The target is an NAD-binding protein from Nocardia, possibly a single domain of it: MDAAPTVKIAVNYLILHALQALSESITLLQHAELDAGRFVEMINDSIFPGPVYGGYGNAIATSTFTPPGFTTTLGLKDLRLALSAADDLGTHLPTGPVLHDVFATAVEQIGAELDWASVAEVTRQRSTGRPR

The starting binder is a nanobody, numbered sequentially along its chain: QVQLQESGGGLVQPGGSLRLSCAASGSVSDMDTMGWYRQAPGKQREPVAISIYVAIKWYAEPVKGRFTISRDNAQNKVYLQMNSLKPEDTAVYYCWLERFSTKAESWGQGTQVTVSS

Modelled complex:
Amino acid sequence: MDAAPTVKIAVNYLILHALQALSESITLLQHAELDAGRFVEMINDSIFPGPVYGGYGNAIATSTFTPPGFTTTLGLKDLRLALSAADDLGTHLPTGPVLHDVFATAVEQIGAELDWASVAEVTRQRSTGRPR
Amino acid sequence: QVQLQESGGGLVQPGGSLRLSCAASGSVSDMDTMGWYRQAPGKQREPVAISIYVAIKWYAEPVKGRFTISRDNAQNKVYLQMNSLKPEDTAVYYCWLERFSTKAESWGQGTQVTVSS
Repeated sequence: MDAAPTVKIAVNYLILHALQALSESITLLQHAELDAGRFVEMINDSIFPGPVYGGYGNAIATSTFTPPGFTTTLGLKDLRLALSAADDLGTHLPTGPVLHDVFATAVEQIGAELDWASVAEVTRQRSTGRPR
Repeated sequence: QVQLQESGGGLVQPGGSLRLSCAASGSVSDMDTMGWYRQAPGKQREPVAISIYVAIKWYAEPVKGRFTISRDNAQNKVYLQMNSLKPEDTAVYYCWLERFSTKAESWGQGTQVTVSS
């Protein structure tokens, strides 16, 4: 595998993790009745600046998943590319199967053509408590 | 569909420098990938320098330390500064863009770079 495509696969794998990490952190805060939008602002103004945590954090906090910037279907495809690359290169990705489970569930049950940040709804559906 | 237009190619002596420019006809997002490929006569098109999203830069081994890719997001342009040019750098250089949202690719028509005495 050429170095340029492998670096891009690795970057996309980081974004997939950021989406799930934001999903879990925001769901935790919302179950504690804390302001998720303010949380996203605080981390964006401090240790997580940039379009990934700021942009997707805001989408998750507001449940804004249309129009998609990148679909859940394409996100699952990119995750599968990372798992395939890991197999080819002999790399173990312990969290890869976890991400595959949540993204596959999002494609099947949340919406294949929603923005891939909609993976947050899988975490929300699996969490007990109040509606979003 | 984004259209790409290269400029800055030409004839240069070994050891010389050129700066290639590429203008995109529409907006380019920070999440889009842009870069430069080249094709020498009788060879396959090969990647030279790629700006993966706005921040991450990759260079093919033969050009590391000699070529620098940069982007001007306000003007939807990408540049390739080529220093210490060698005869083996002679090729048609193509601007390339891949949309983050669709994975759709766009290619320029190419600009000739010739390095010879």

Every structure and effect described here comes from computer prediction, and none is measured.

## Mutant 1: E98A

E98A trims an acidic side chain in the binder's CDR3 to a methyl group. The template (the best design so far, here the starting nanobody) has no reliable pose, so E98 has no assignable contacts. The mutant is predicted to associate less readily than the template. It cannot be placed reliably either, leaving the drop unexplained.

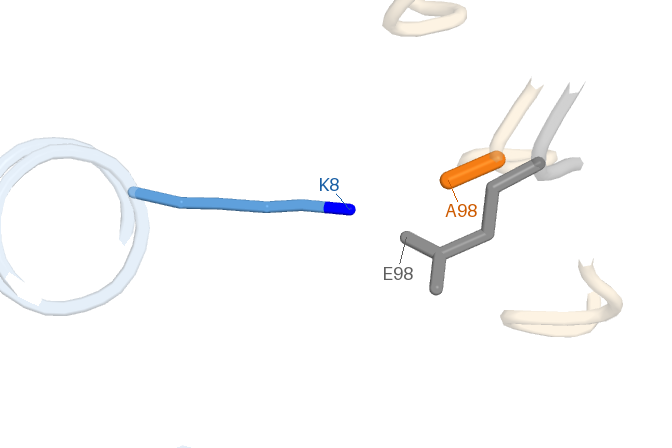
E98A is shown near target K8, with the old side chain gray, the new one orange and target residues blue, as in all the close-ups. The close-ups each come from a single predicted structure, whose polar contacts are dashed; the text follows the consensus of the predictions, so the two can differ.

## Mutant 2: W58Q

W58Q replaces a large aromatic residue in CDR2, whose partners are unknown, with a polar amide. The prediction suggests that this leaves affinity lower. The pose remains uncertain, so no particular contact can be blamed.

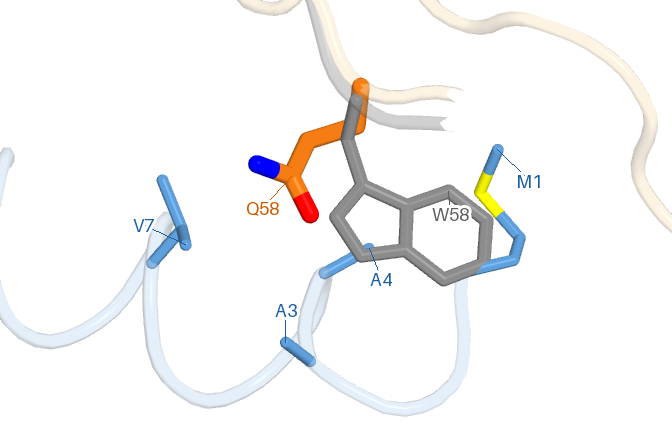
W58Q is shown with target M1, A3, A4 and V7.

## Mutant 3: Y53T

Y53T, also in CDR2, keeps a hydroxyl but removes the ring of a tyrosine with no established contacts. The change is a predicted loss for binding. Again there is no trustworthy pose to explain it.

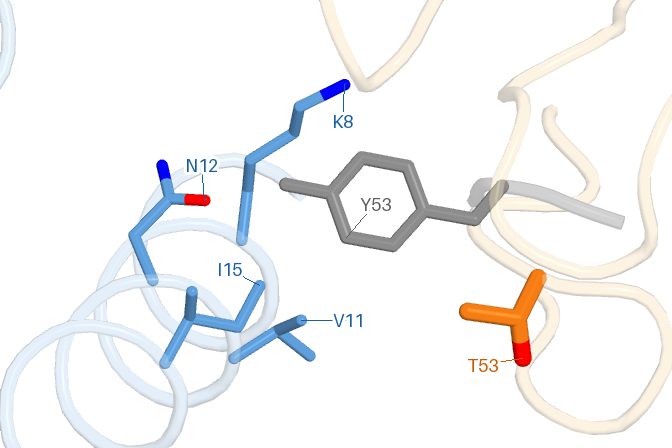
Y53T is shown with target K8, V11, N12 and I15.

## Mutant 4: I52T and F100Y

I52T in CDR2 and F100Y in CDR3 each introduce a hydroxyl at a hydrophobic position whose contacts are unresolved. This binder is expected to be looser than the template. It too lacks a dependable pose, and the two effects cannot be separated.

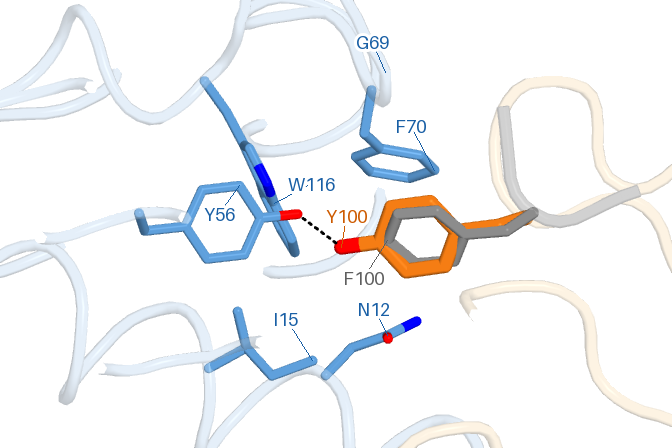
F100Y is shown with target N12, I15, Y56, G69, F70 and W116.

## Mutant 5: I50F and F100P

I50F adds a ring in CDR2, while F100P puts a backbone-restricting proline in CDR3. Neither old residue can be placed against the target. As modelled, the mutant may well bind less tightly. Its position is still uncertain, so the cause is open and the starting sequence remains the template.

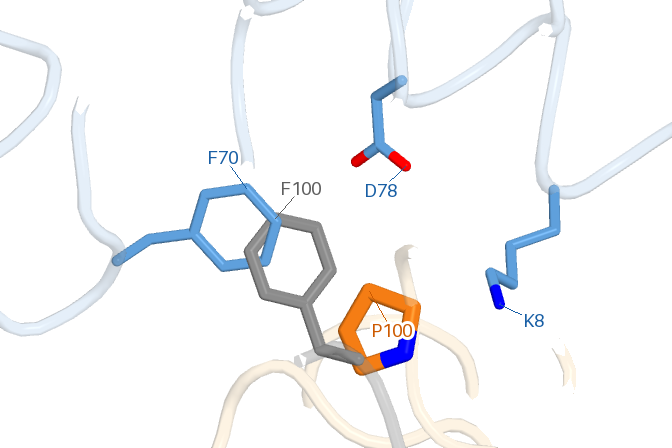
F100P is shown with target K8, F70 and D78, with the old binder laid onto the new pose.

## Mutant 6: M31W and K103Q

M31W enlarges a hydrophobic residue in CDR1, and K103Q removes a positive charge from CDR3. Neither old residue has known partners. Predicted affinity is greatly improved, and both changes enter the template.

A well-defined pose now emerges. Binder W31 lies against target I15, P51 and Y56, while binder Q103 rests on target F70 and hydrogen-bonds to target D78. The broad indole plausibly suits that nonpolar patch, and glutamine can pack while offering a neutral polar tip. Since the changes arrive together, neither can claim the gain alone.

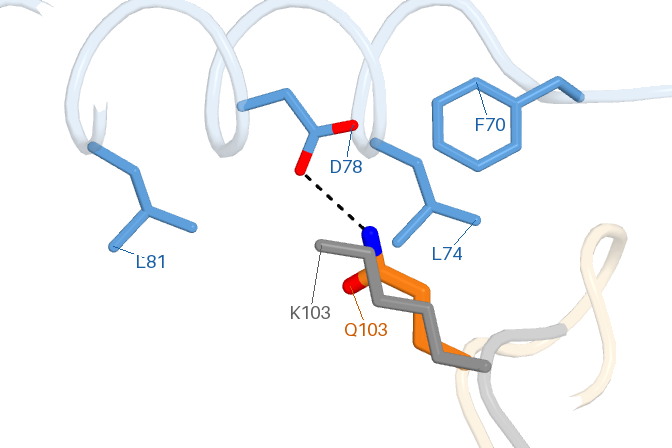
K103Q is shown with target F70, L74, D78 and L81.

## Mutant 7: E98I

E98I makes CDR3 more hydrophobic at a residue that, in the new template, forms a salt bridge with target K8. The mutant is predicted to associate less readily.

I98 finds no lasting partner. Binder Q103 gains a hydrogen bond to K8, binder Y53 shifts from K8 to target I15, and binder W31 loses I15. The likely lesson is that the positively charged K8 favors an acidic partner, for which a neutral hydrogen bond is an incomplete substitute.

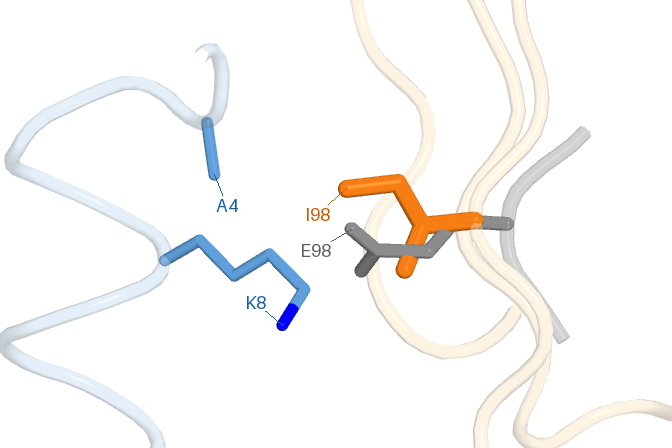
E98I is shown with target A4 and K8.

## Mutant 8: Q103G

Q103G removes the CDR3 side chain that touches target F70 and hydrogen-bonds to target D78. It would seem that this leaves computed affinity lower.

G103 makes no stable contact. Binder F100 picks up target W116, but binder W31 and Y53 lose target I15 and K8, respectively. Losing the glutamine's packing probably matters, and glycine may also make the loop more flexible.

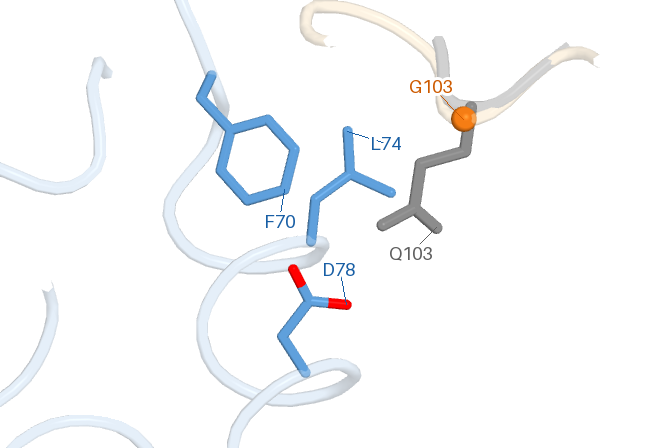
Q103G is shown with target F70, L74 and D78.

## Mutant 9: Y53K

Y53K puts a flexible, positive side chain in place of a CDR2 ring that lies on target K8 and V11 and hydrogen-bonds to target N12. This is a loss for binding in the prediction.

K53 keeps the bond to N12 but none of the packing. Binder W31 also loses target I15 and Y56, and binder F100 trades target G69 for W116. The hydrogen bond alone appears insufficient: the ring covers the helix surface, whereas lysine brings a like charge near K8.

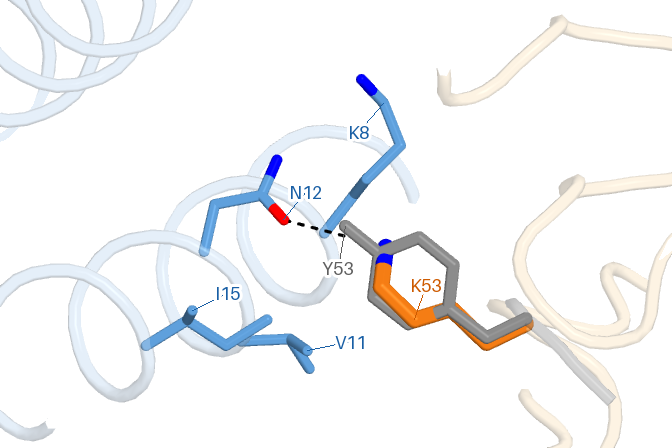
Y53K is shown with target K8, V11, N12 and I15.

## Mutant 10: T33D

T33D places an acid in CDR1, where threonine only grazes target K8. The resulting binder is predicted to be tighter, and it becomes the template.

D33 sits against K8 and forms a salt bridge with it, while the bridge from binder E98 disappears. Binder Y53 takes over target I15 from W31, and binder F100 loses target G69. Because one salt bridge replaces another, the benefit probably comes from position 33 being better placed to meet the lysine.

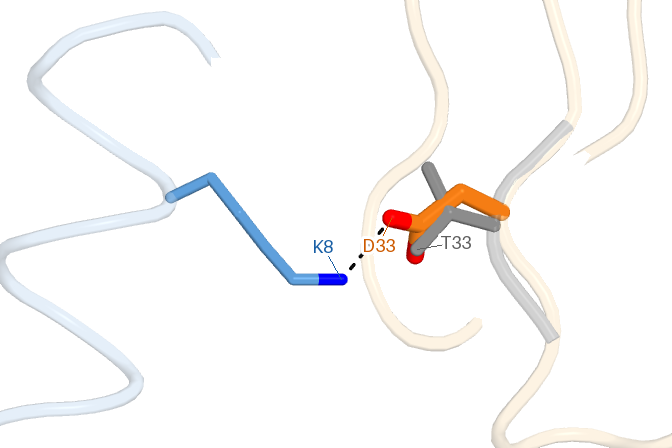
T33D is shown with target K8.

## Mutant 11: Y53H and F100I

Y53H shrinks the CDR2 ring that now covers target K8, V11 and I15 and hydrogen-bonds to N12. F100I removes the CDR3 ring resting on target F70. In the prediction, this mutant may well bind far less tightly.

It has no reliable pose, so new contacts cannot be read. Reducing aromatic surface in two loops at once may remove too much packing, though each change's share is unknown.

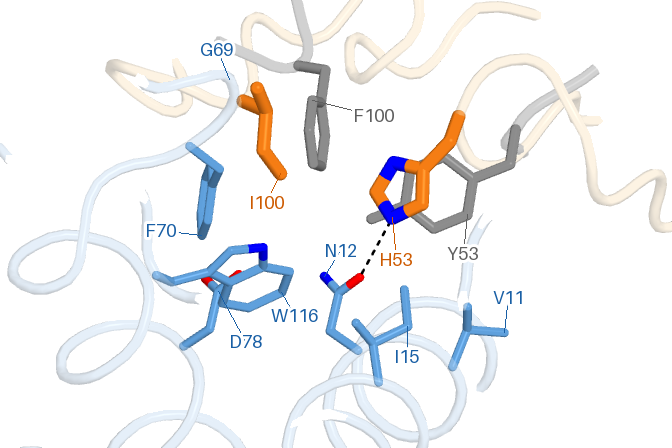
Y53H and F100I are shown with target V11, N12, I15, G69, F70, D78 and W116.

## Mutant 12: D33W and Y53K

D33W replaces the acid paired with target K8 with a bulky ring, and Y53K replaces the tyrosine spanning target K8, V11, N12 and I15. Computed affinity is sharply reduced.

The pose again becomes uncertain. Y53K was already unfavorable alone on an earlier template, and removing the neighboring acid plausibly compounds the problem, although D33W is not tested separately.

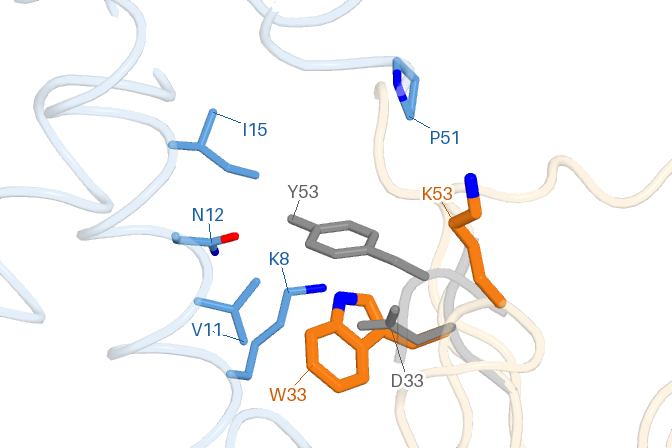
D33W and Y53K are shown with target K8, V11, N12, I15 and P51, with the mutant laid onto the earlier design's pose.

## Mutant 13: A104E

A104E adds an acid at a CDR3 position that has no regular contact with the target. The mutant is predicted to associate about as readily as the template, which is retained.

E104 finds no partner either. Binder F100 regains target G69, while binder Q103 loses hydrogen bonds to target K77 and D78. Those bonds may contribute little, or the added packing may offset their loss.

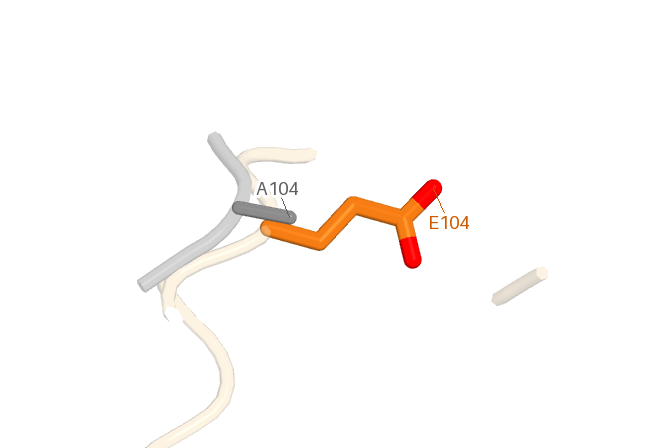
A104E is shown with no target residue close enough to draw.

## Mutant 14: F100Y and E105M

F100Y adds a hydroxyl to the ring lying on target F70, and E105M neutralizes a CDR3 residue with no persistent target contact. The pair appears to leave predicted affinity much lower.

Y100 hydrogen-bonds to target Y56 and packs against target G69 and F70, M105 stays out of contact, and binder Q103 comes off F70. These contacts do not readily explain so large a drop, and either change could be responsible. A new hydrogen bond is no guarantee of a better design.

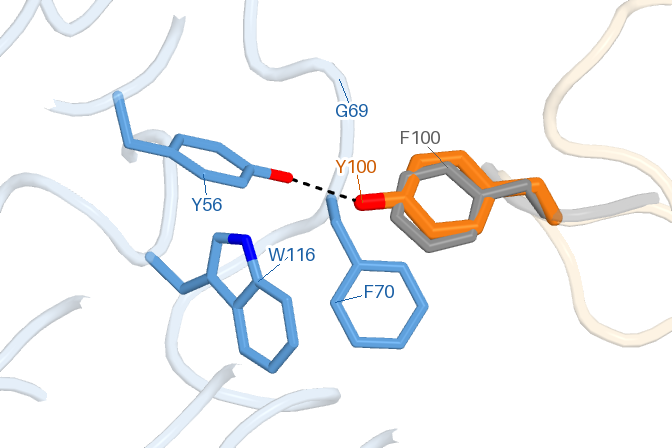
F100Y is shown with target Y56, G69, F70 and W116.

## Mutant 15: Y53L and E105R

Y53L substitutes an aliphatic side chain for the tyrosine engaging target K8, V11, N12 and I15. E105R reverses the charge of a residue outside the contact surface. Together they are a large predicted loss for binding.

L53 keeps only V11, R105 brushes target M1 and D2, and binder W31 gains target V52. Leucine presumably lacks the reach of tyrosine, and it has no hydroxyl for N12. However, this mutant and the previous one both remove E105, so that acid may matter indirectly.

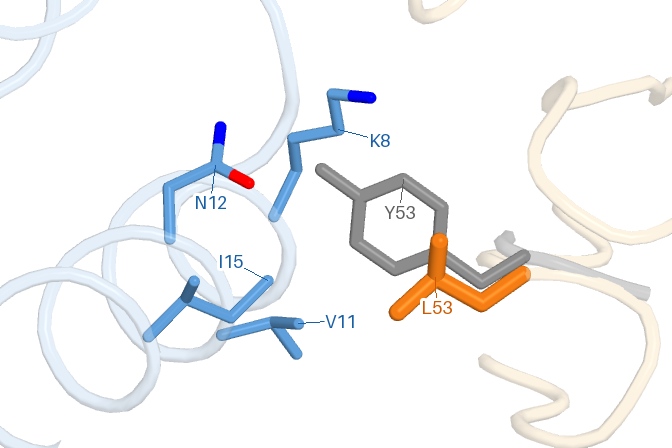
Y53L is shown with target K8, V11, N12 and I15.

## Mutant 16: W58V and S101R

W58V shrinks a CDR2 residue that only skims target V7. S101R lengthens a CDR3 residue in light contact with target G69, F70 and L74. This binder is expected to be tighter than the template, and both changes are carried forward.

V58 settles against target A3, A4 and V7, and binder I50 now reaches A4. R101 only brushes target P68, G69 and L74, while binder Q103 loses its hydrogen bonds to target K77 and D78. A compact hydrophobic residue may let CDR2 approach the helix more closely, which would also fit the poor showing of the longer, polar glutamine in W58Q. The contacts point toward V58, but its effect is not isolated from that of R101.

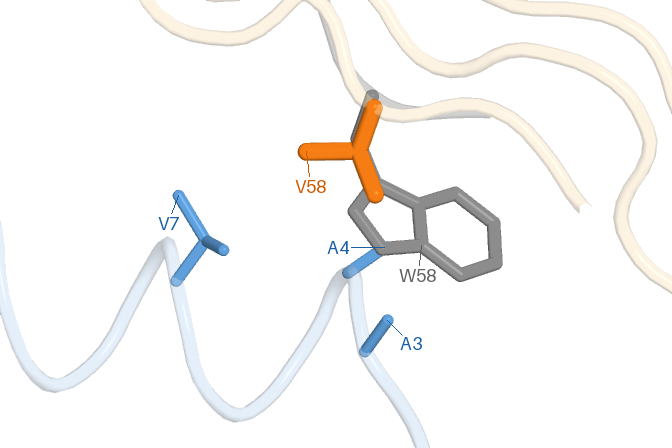
W58V is shown with target A3, A4 and V7.

## Mutant 17: I50P

I50P introduces proline at a CDR2 position that rests on target A4. Taken alone, it may well leave predicted binding about as tight as before, and the template keeps I50.

P50 still touches A4, and binder I52 joins it there. This small contact seems to be served by either nonpolar side chain.

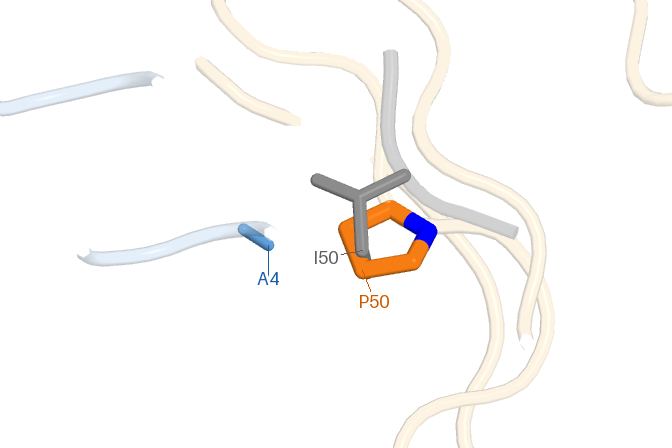
I50P is shown with target A4.

## What the target wants from a binder

The best design overall is mutant 16, which carries M31W, T33D, W58V, S101R and K103Q. It has a well-defined modelled interface and is predicted to bind far better than the starting nanobody.

Its sequence is: QVQLQESGGGLVQPGGSLRLSCAASGSVSDWDDMGWYRQAPGKQREPVAISIYVAIKVYAEPVKGRFTISRDNAQNKVYLQMNSLKPEDTAVYYCWLERFRTQAESWGQGTQVTVSS

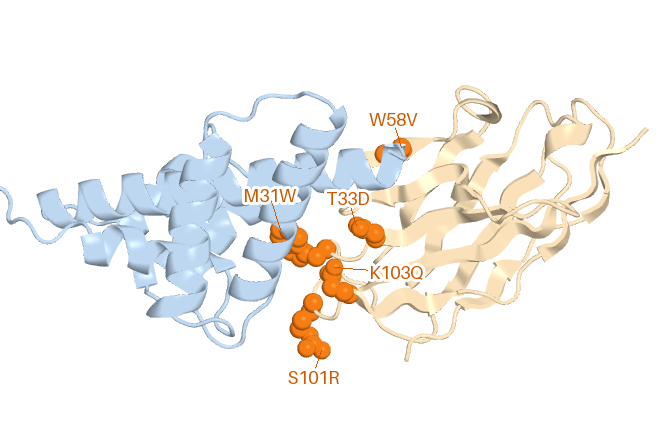
The final complex is shown with the target pale blue, the binder pale orange and the side chains that differ from the start as orange spheres.

The predictions favor a mostly hydrophobic grip on the target's first helix, with an acid placed beside target K8. Binder D33 supplies that charge. Binder Y53 covers target K8, V11 and I15 while hydrogen-bonding to N12, and every mutant that replaces it fares worse. Aliphatic binder residues complete the grip: I50 on target A4, I52 on V7 and K8, I56 on V11, and a compact V58 on A3, A4 and V7.

Beyond that helix, the predictions favor broad rings: binder W31 against target P51 and Y56, and binder F100 against the target loop at G69 and F70. Binder Q103 adds packing on target F70 and L74, which appears more important than its hydrogen bonds.

The predictions argue against leaving target K8 without an acidic partner, putting lysine or a smaller residue at binder position 53, and stripping position 103 to glycine. Replacing binder F100 or E105 also calls for caution, although that evidence comes only from paired changes.